A nanobody against the strands of ribosomal protein bL21

The surface this nanobody covers on bL21, a protein of the bacterial large ribosomal subunit, is a patch of neighbouring strands and the loops that flank them. It offers exposed backbone, small residues such as glycine, serine and threonine, and several acidic side chains with a few basic ones among them. All the structures and binding outcomes described here come from computation, and none has been measured.

The target sequence is: MYAVIVSGGKQHRVKEGETLKLEKLEVETGGSVEFDRVLLVANGDDVKVGAPVVEGAKVTAEVVSHGRHDKVNIIKFRRRKHHMKRQGHRQWFTEVKITGIQG

The starting nanobody, numbered sequentially along its 125 residues rather than by an antibody scheme, is: EVQLVESGGGLVQPGGSLRLSCAASGFTFSYYNMSWVRQAPGKGLEWVATINHNGRNAYYVDSVKGRFTISRDNAKKSLYLQMNSLRAEDTAVYYCARIVIIYHDDDGPEYSIHRGQGTLVTVSS

Predicted complex (target, then binder):
């Protein structure tokens, strides 16, 4: 049984017990999370496809950790001196473990 | 609808023990982390402890570490707080809580908090 959810503007295929790295969520480690946009739930040959979402479906997860992706495109440029800008590095991720799929 | 019903509060002397219980219904209990929060007279809510969905990890506010133990029984849909070595500053209404962050794709996170009516714990000589 698996589902497709939307988080951070991206689709993710998930199964119960699976861990995933998602765009950083603003939750503490150990918190519960619900994803309320479920596009598809598949249970063997029984597939429910949303229009746009599957009614009554939800996916629950718990936050395991937060981290940074190491290999990011690094270079940008160089030497800019002295001037600051916030770097938009959105390389942080949140690792979650799927605790349930209801659909 | 989510329902949480706390019990087990009472009057106890300093150094005593008490066990709180919470019966949960209206949701799949084993999918969610569960918490105890408390409110002392005239104060705001204070987080006390959280236990994860399968009961394997527990977290506590520093002031209760070593004295309180949170546990759960998923088959009975129940949450517990064993409170030992109670002190006057533990006097509060204790609430069983389900705290969930709902992540909407296009908005920031929304907090959803459900709690019961609470159970009063009074620690007094």
């Amino acid at each position: 049984m698996y589902a497709v959810i939307v988080s951070g503007g991206k689709q993710h295929r998930v199964k119960e017990g699976e861990t995933l790295k998602l765009e950083k969520l603003e939750v503490e480690t150990g918190g519960s999370v619900e994803f309320d946009r479920v596009l598809l739930v598949a249970n063997g040959d029984d597939v429910k496809v949303g229009a746009p979402v599957v009614e009554g479906a939800k996916v629950t997860a718990e936050v395991v950790s937060h981290g940074r992706h190491d290999k990011v495109n690094i270079i940008k440029f160089r030497r800019r001196k002295h001037h600051m800008k916030r770097q938009g590095h959105r390389q942080w991720f949140t690792e979650v473990k799927i605790t349930g799929i209801q659909g | 609808e989510v329902q949480l019903v706390e019990s087990g509060g009472g009057l106890v002397q300093p150094g005593g023990s008490l066990r709180l219980s919470c019966a949960a219904s209206g949701f799949t209990f084993s999918y969610y982390n569960m918490s105890w929060v408390r409110q002392a007279p005239g104060k705001g809510l204070e987080w006390v402890a959280t236990i994860n969905h399968n009961g394997r990890n527990a977290y506590y506010v520093d002031s209760v570490k070593g004295r309180f133990t949170i546990s759960r029984d998923n088959a009975k849909k129940s949450l517990y707080l064993q409170m030992n070595s109670l002190r006057a500053e533990d006097t509060a209404v204790y609430y069983c809580a389900r705290i969930v962050i709902i992540y909407h794709d296009d908005d920031g996170p929304e907090y959803s908090i459900h709690r019961g009516q609470g159970t009063l714990v009074t620690v007094s000589s």

In the starting model, the binder's CDR3 pairs like an extra strand with the backbone of target S32 and E34. CDR1 lies alongside, reaching from target G30 across to T99, and CDR2 meets target E62 and T99. Each variant is made from the best design so far and compared with it.

The first variant combines H53->N in CDR2 with V100->E in CDR3, and it is predicted to bind worse. Binder H53 originally rests against target E62 and T99, and binder V100 against target S32, V33 and E34. The variant cannot be placed reliably. A new carboxylate beside target E34 could be repelled, but either mutation may be responsible.

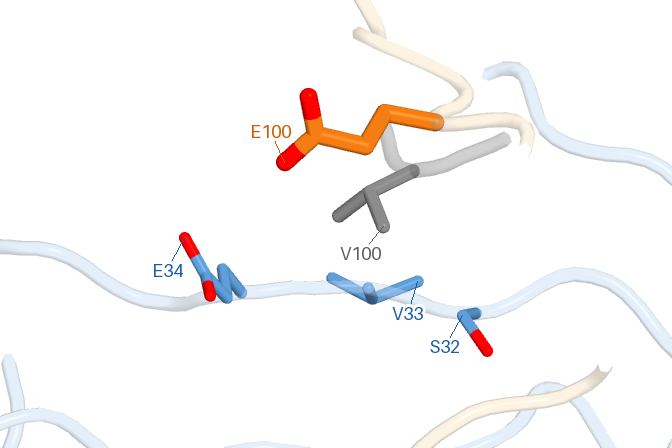
V100->E near target S32, V33 and E34, laid onto the earlier pose, with the old side chain gray, the new one orange and target residues blue. Dashes in these pictures mark polar contacts in a single prediction; a bond that most other predictions lack is treated as absent in the text.

With I102->T in CDR3, predicted binding is essentially unchanged. The isoleucine only grazes target E34 and D36, whereas threonine lies against E34 and hydrogen bonds to it. Binder H53 also gains a bond to target E62. These bonds may merely repay the cost of displacing water, and the mutation is not kept.

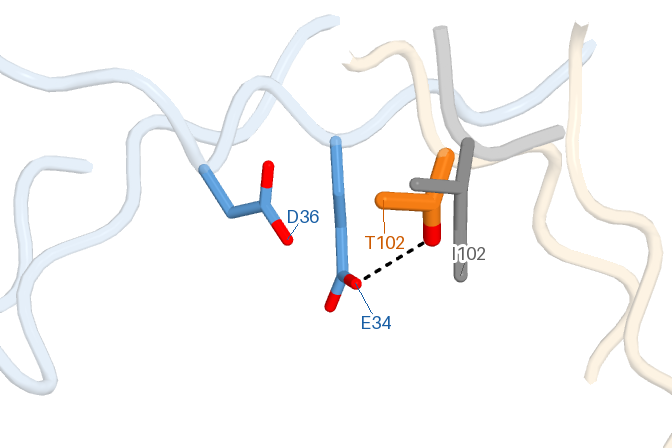
I102->T beside target E34 and D36.

Predicted affinity falls when Y32->R in CDR1 is paired with Y111->D in CDR3. Binder Y32 sits against target E34 and T60 and hydrogen bonds to E34, while binder Y111 brushes target E26. No dependable pose emerges afterwards. Losing the ring at 32 and putting an acid near target E26 are both plausible costs.

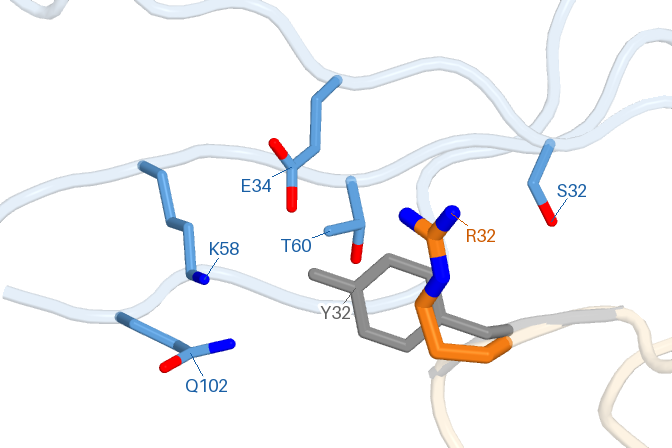
Y32->R laid onto the earlier pose, among target S32, E34, K58, T60 and Q102.

A variant carrying N33->I in CDR1 and I101->P in CDR3 is predicted to bind more weakly. The side chain of binder N33 bonds to the backbone of target G30, and binder I101 pairs backbone to backbone with target S32 and E34. Isoleucine has no polar side chain and proline has no amide hydrogen, so both interactions could suffer, though the new pose is too uncertain to tell.

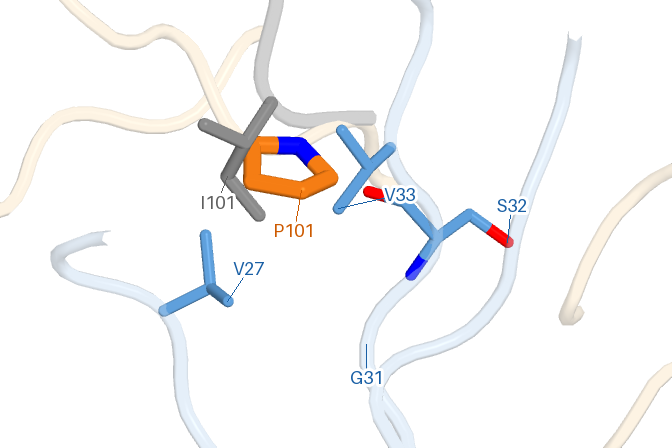
I101->P laid onto the earlier pose, near target V27, G31, S32 and V33.

I101->V on its own improves predicted binding and gives the best design so far. Valine, one carbon smaller and well suited to strands, preserves the backbone pairing and the contact with target V27. Binder N33 gains a hydrogen bond to target E62, binder I102 settles against target E34, and binder Y103 bonds to the backbone of target E26. Meanwhile binder D105 lets go of target V6, G8 and G9. The smaller side chain may let the loop seat more comfortably.

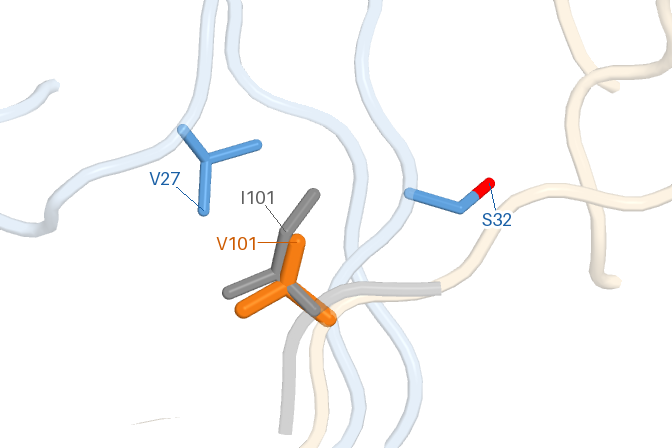
I101->V beside target V27 and S32.

Y32->H sharply reduces predicted binding. Tyrosine supplies packing against target E34 and T60 as well as a hydrogen bond, and with histidine the binder finds no convincing placement. The shorter ring probably cannot do both jobs.

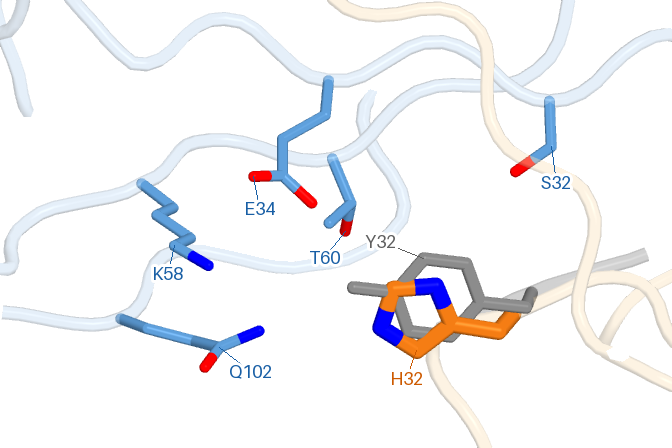
Y32->H among target S32, E34, K58, T60 and Q102.

Combining Y31->R in CDR1 with I99->V in CDR3 lowers predicted affinity. Binder Y31 spreads over target T60, T99, G100 and Q102. Arginine retains the backbone hydrogen bond to T99 but lies against G100 alone. Binder position 99 hardly reaches target S32 with either side chain, so suspicion falls on the lost ring, although this pair does not isolate it.

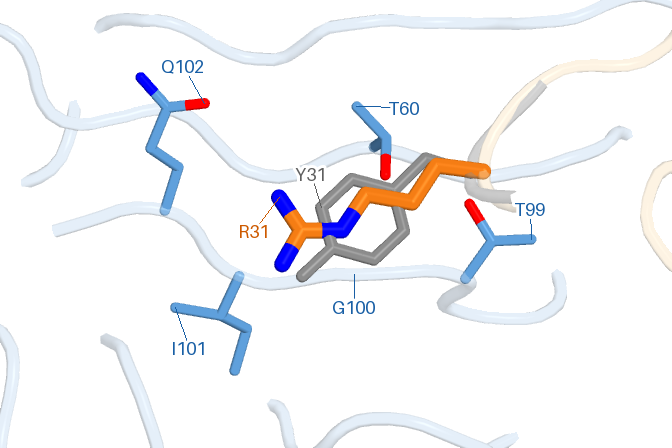
Y31->R near target T60, T99, G100, I101 and Q102.

The single mutation Y31->N is predicted to bind worse. The backbone bond to target T99 survives, but the packing disappears. This suggests that the broad face of the tyrosine contributes something the backbone bond cannot supply.

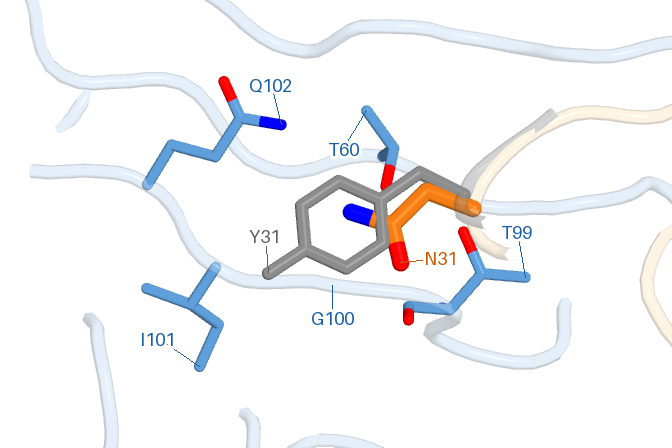
Y31->N near target T60, T99, G100, I101 and Q102.

When Y31->R and Y32->L are made together, predicted affinity falls steeply. Between them, the two tyrosines cover the target from E34 through T60 to Q102, and without them the model has no trustworthy pose. Presumably neither a flexible arginine nor a leucine, which lacks the hydroxyl, reproduces that fit.

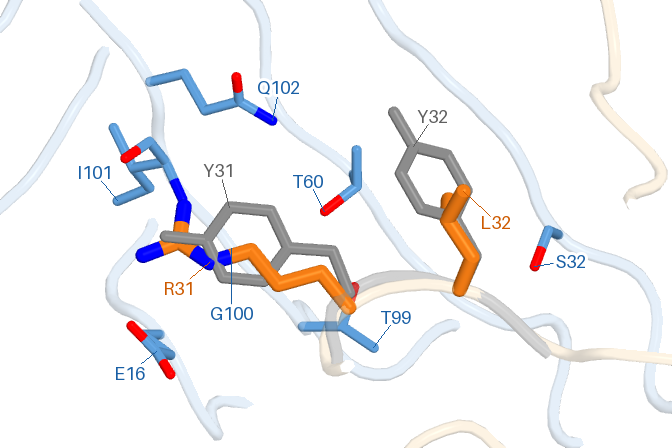
Y31->R and Y32->L laid onto the earlier pose, with target residues including S32, T60, T99 and Q102.

The variant with T50->Q in CDR2 and I102->L in CDR3 is predicted to bind far worse. Binder T50 only skims target G30, and binder I102 leans on target E34. Such modest contacts do not explain so large a loss, and the variant's placement is unreliable. Both mutations remove beta-branched residues, which might matter for the binder's own strands.

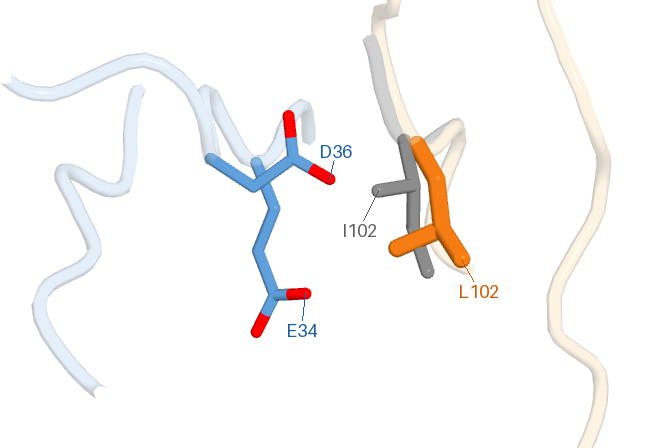
I102->L beside target E34 and D36.

With N33->H, predicted binding is greatly reduced. The asparagine bonds to target E62 and the backbone of target G30, while its own backbone bonds to target S32. Histidine yields no settled pose, perhaps because a ring is too bulky so close to the target's main chain.

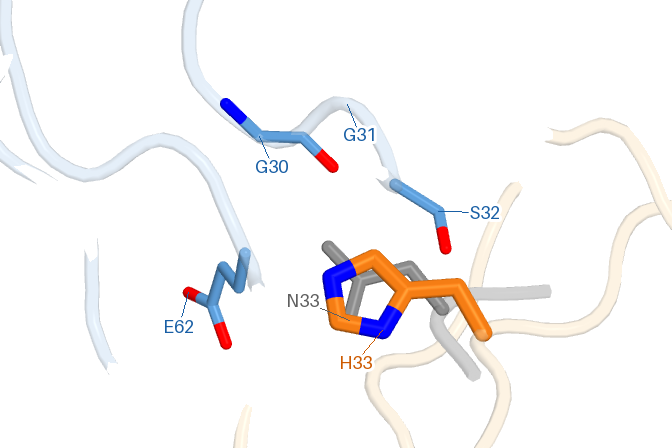
N33->H among target G30, G31, S32 and E62.

N33->Y is predicted to bind much more weakly as well. Again no reliable arrangement replaces the asparagine's hydrogen bonds. Two different rings with the same result suggest that there is little room beside target G30 and S32.

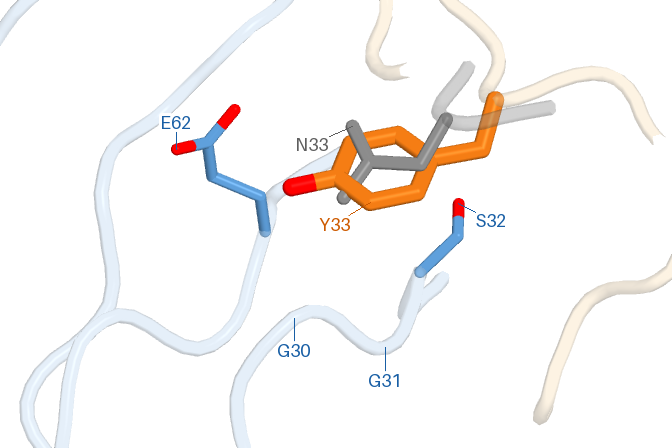
N33->Y among target G30, G31, S32 and E62.

In CDR2, N52->K reduces predicted binding. The asparagine scarcely meets target E62, whereas lysine lies against it and forms a salt bridge, and binder D106 gains a bond to the backbone of target G9. The contacts do not account for the loss. Immobilizing and desolvating a lysine may cost more than the ion pair returns.

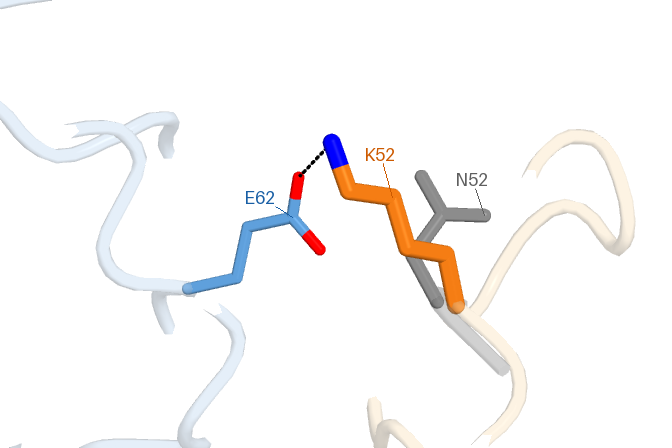
N52->K beside target E26's fellow acidic residue, E62.

Y111->R raises predicted affinity and joins V101 in the best design so far. The tyrosine has only a glancing contact with target E26, and arginine has no persistent partner. Elsewhere, binder N52 moves against target E62 and takes over the hydrogen bond from binder N33. No direct contact at 111 explains the gain, but longer-range attraction to this acidic surface would fit both this result and the loss in the variant containing Y111->D.

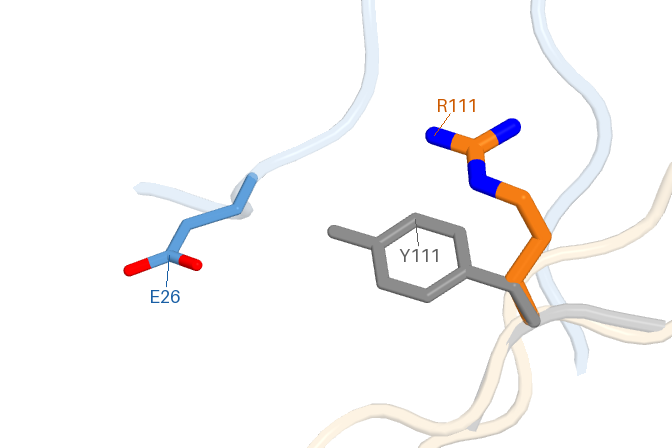
Y111->R with target E26.

Made on this new background, Y32->H is again predicted to bind far worse. This time there is a pose to inspect: histidine only brushes target S32, E34 and T60, the hydrogen bond to E34 is gone, and binder Y31 loses its contact with target T60. That supports the idea that this site needs the reach of tyrosine.

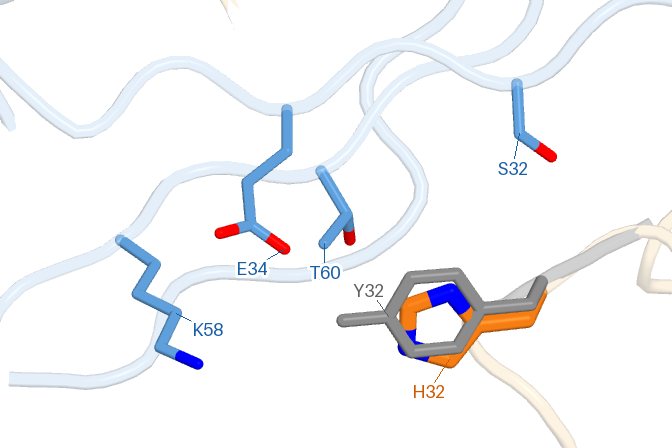
Y32->H among target S32, E34, K58 and T60.

Y31->E together with D105->W in CDR3 lowers predicted affinity. Glutamate keeps the backbone bond to target T99 and adds a bond to Q102, but of the tyrosine's packing only that on G100 remains. Binder D105 touches target R37, and tryptophan extends this to P52 and V53 while its backbone bonds to target D36. Binder Y32 gains a bond to target K58, and binder N52 loses target E62. The other mutations at 31 point to the missing ring as a cost, but the tryptophan's own effect is unknown.

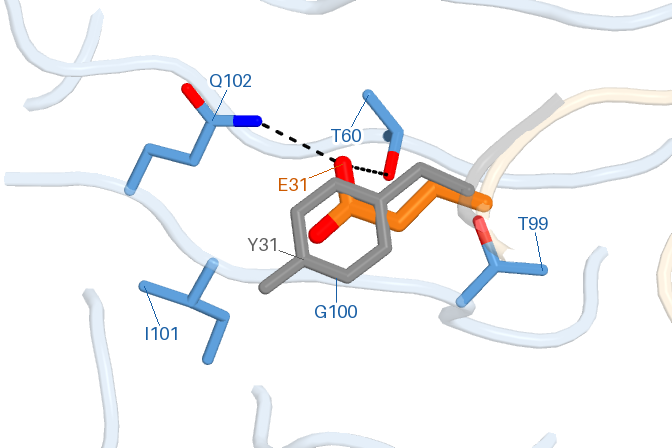
Y31->E near target T60, T99, G100, I101 and Q102.

Y59->K in CDR2 leaves predicted binding about the same. The ring's contact with target G30 is exchanged for a hydrogen bond to the backbone of target T29, and binder N52 disengages from target E62. The changes seem to cancel, and the tyrosine stays.

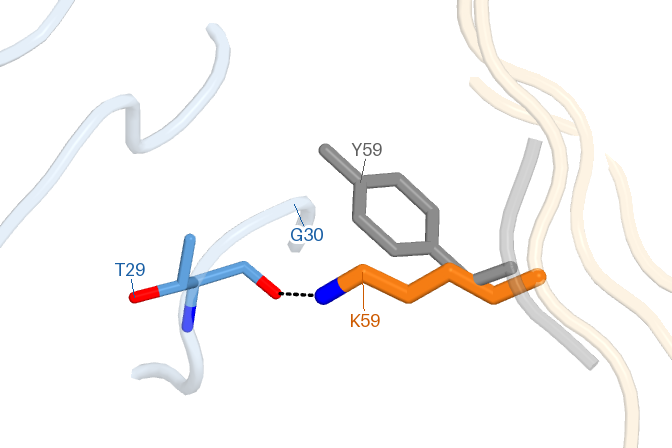
Y59->K beside target T29 and G30.

A variant with N33->S and H53->Y is predicted to bind more tightly, and both mutations are kept. Serine preserves the hydrogen bonds to target G30 and S32 while giving up the asparagine's contact with E62. Binder H53 by now rests only on target T99, whereas tyrosine covers E62, K97 and T99 and hydrogen bonds to K97. Binder Y31 loses its contact with target T60. A smaller residue at 33 may complement a larger ring at 53, but neither can be credited separately.

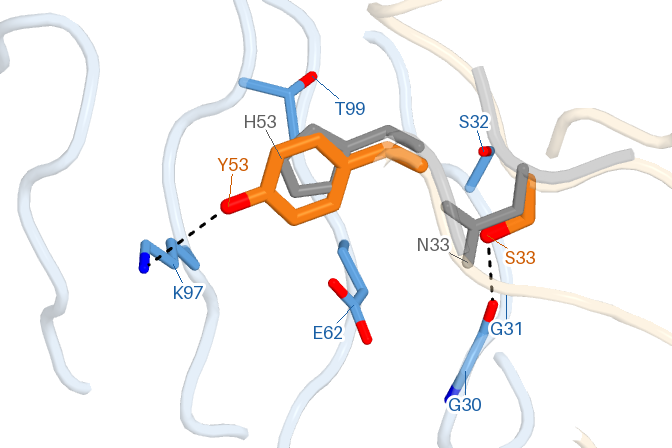
H53->Y and N33->S with target G30, G31, S32, E62, K97 and T99.

This variant is the best overall, carrying N33->S, H53->Y, I101->V and Y111->R. It is predicted to bind far better than the starting design, with moderate confidence in the modelled interface.

Its sequence is: EVQLVESGGGLVQPGGSLRLSCAASGFTFSYYSMSWVRQAPGKGLEWVATINYNGRNAYYVDSVKGRFTISRDNAKKSLYLQMNSLRAEDTAVYYCARIVVIYHDDDGPERSIHRGQGTLVTVSS

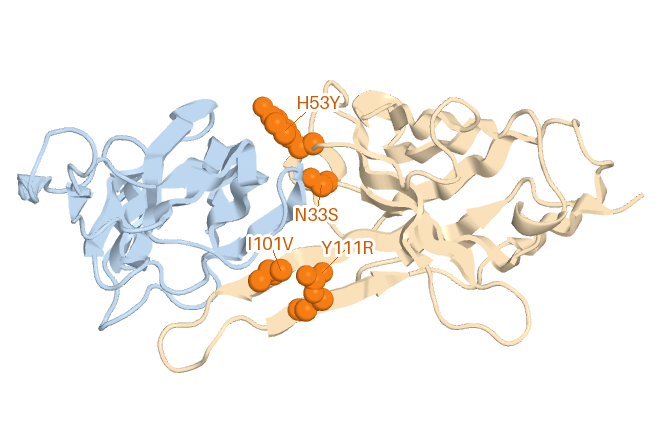
The whole final complex, with the target pale blue, the binder pale orange and the side chains that differ from the start as orange spheres.

The predictions favor a binder that pairs CDR3 with the backbone of target S32, E34 and D36 and lays tyrosines across the adjoining strands. Binder residues 100 to 103 carry that strand, with valine preferred to isoleucine at 101, while binder H104 and D105 meet target D36 and R37. In CDR1, tyrosine is favored at 31 for broad packing and especially at 32 for its reach to target E34. Binder position 33 suits a small polar side chain that can bond to the target's backbone, with serine there and tyrosine at 53 the best combination tried. Arginine is favored at binder position 111, even without a fixed partner.

In the binder, the predictions argue against rings at 33, replacing either CDR1 tyrosine, and lysine at 52. Glutamate at 100, proline at 101 and the combination of glutamine at 50 with leucine at 102 are also suspect, though seen only in paired mutations. On this surface, an added hydrogen bond or salt bridge does not by itself promise tighter predicted binding.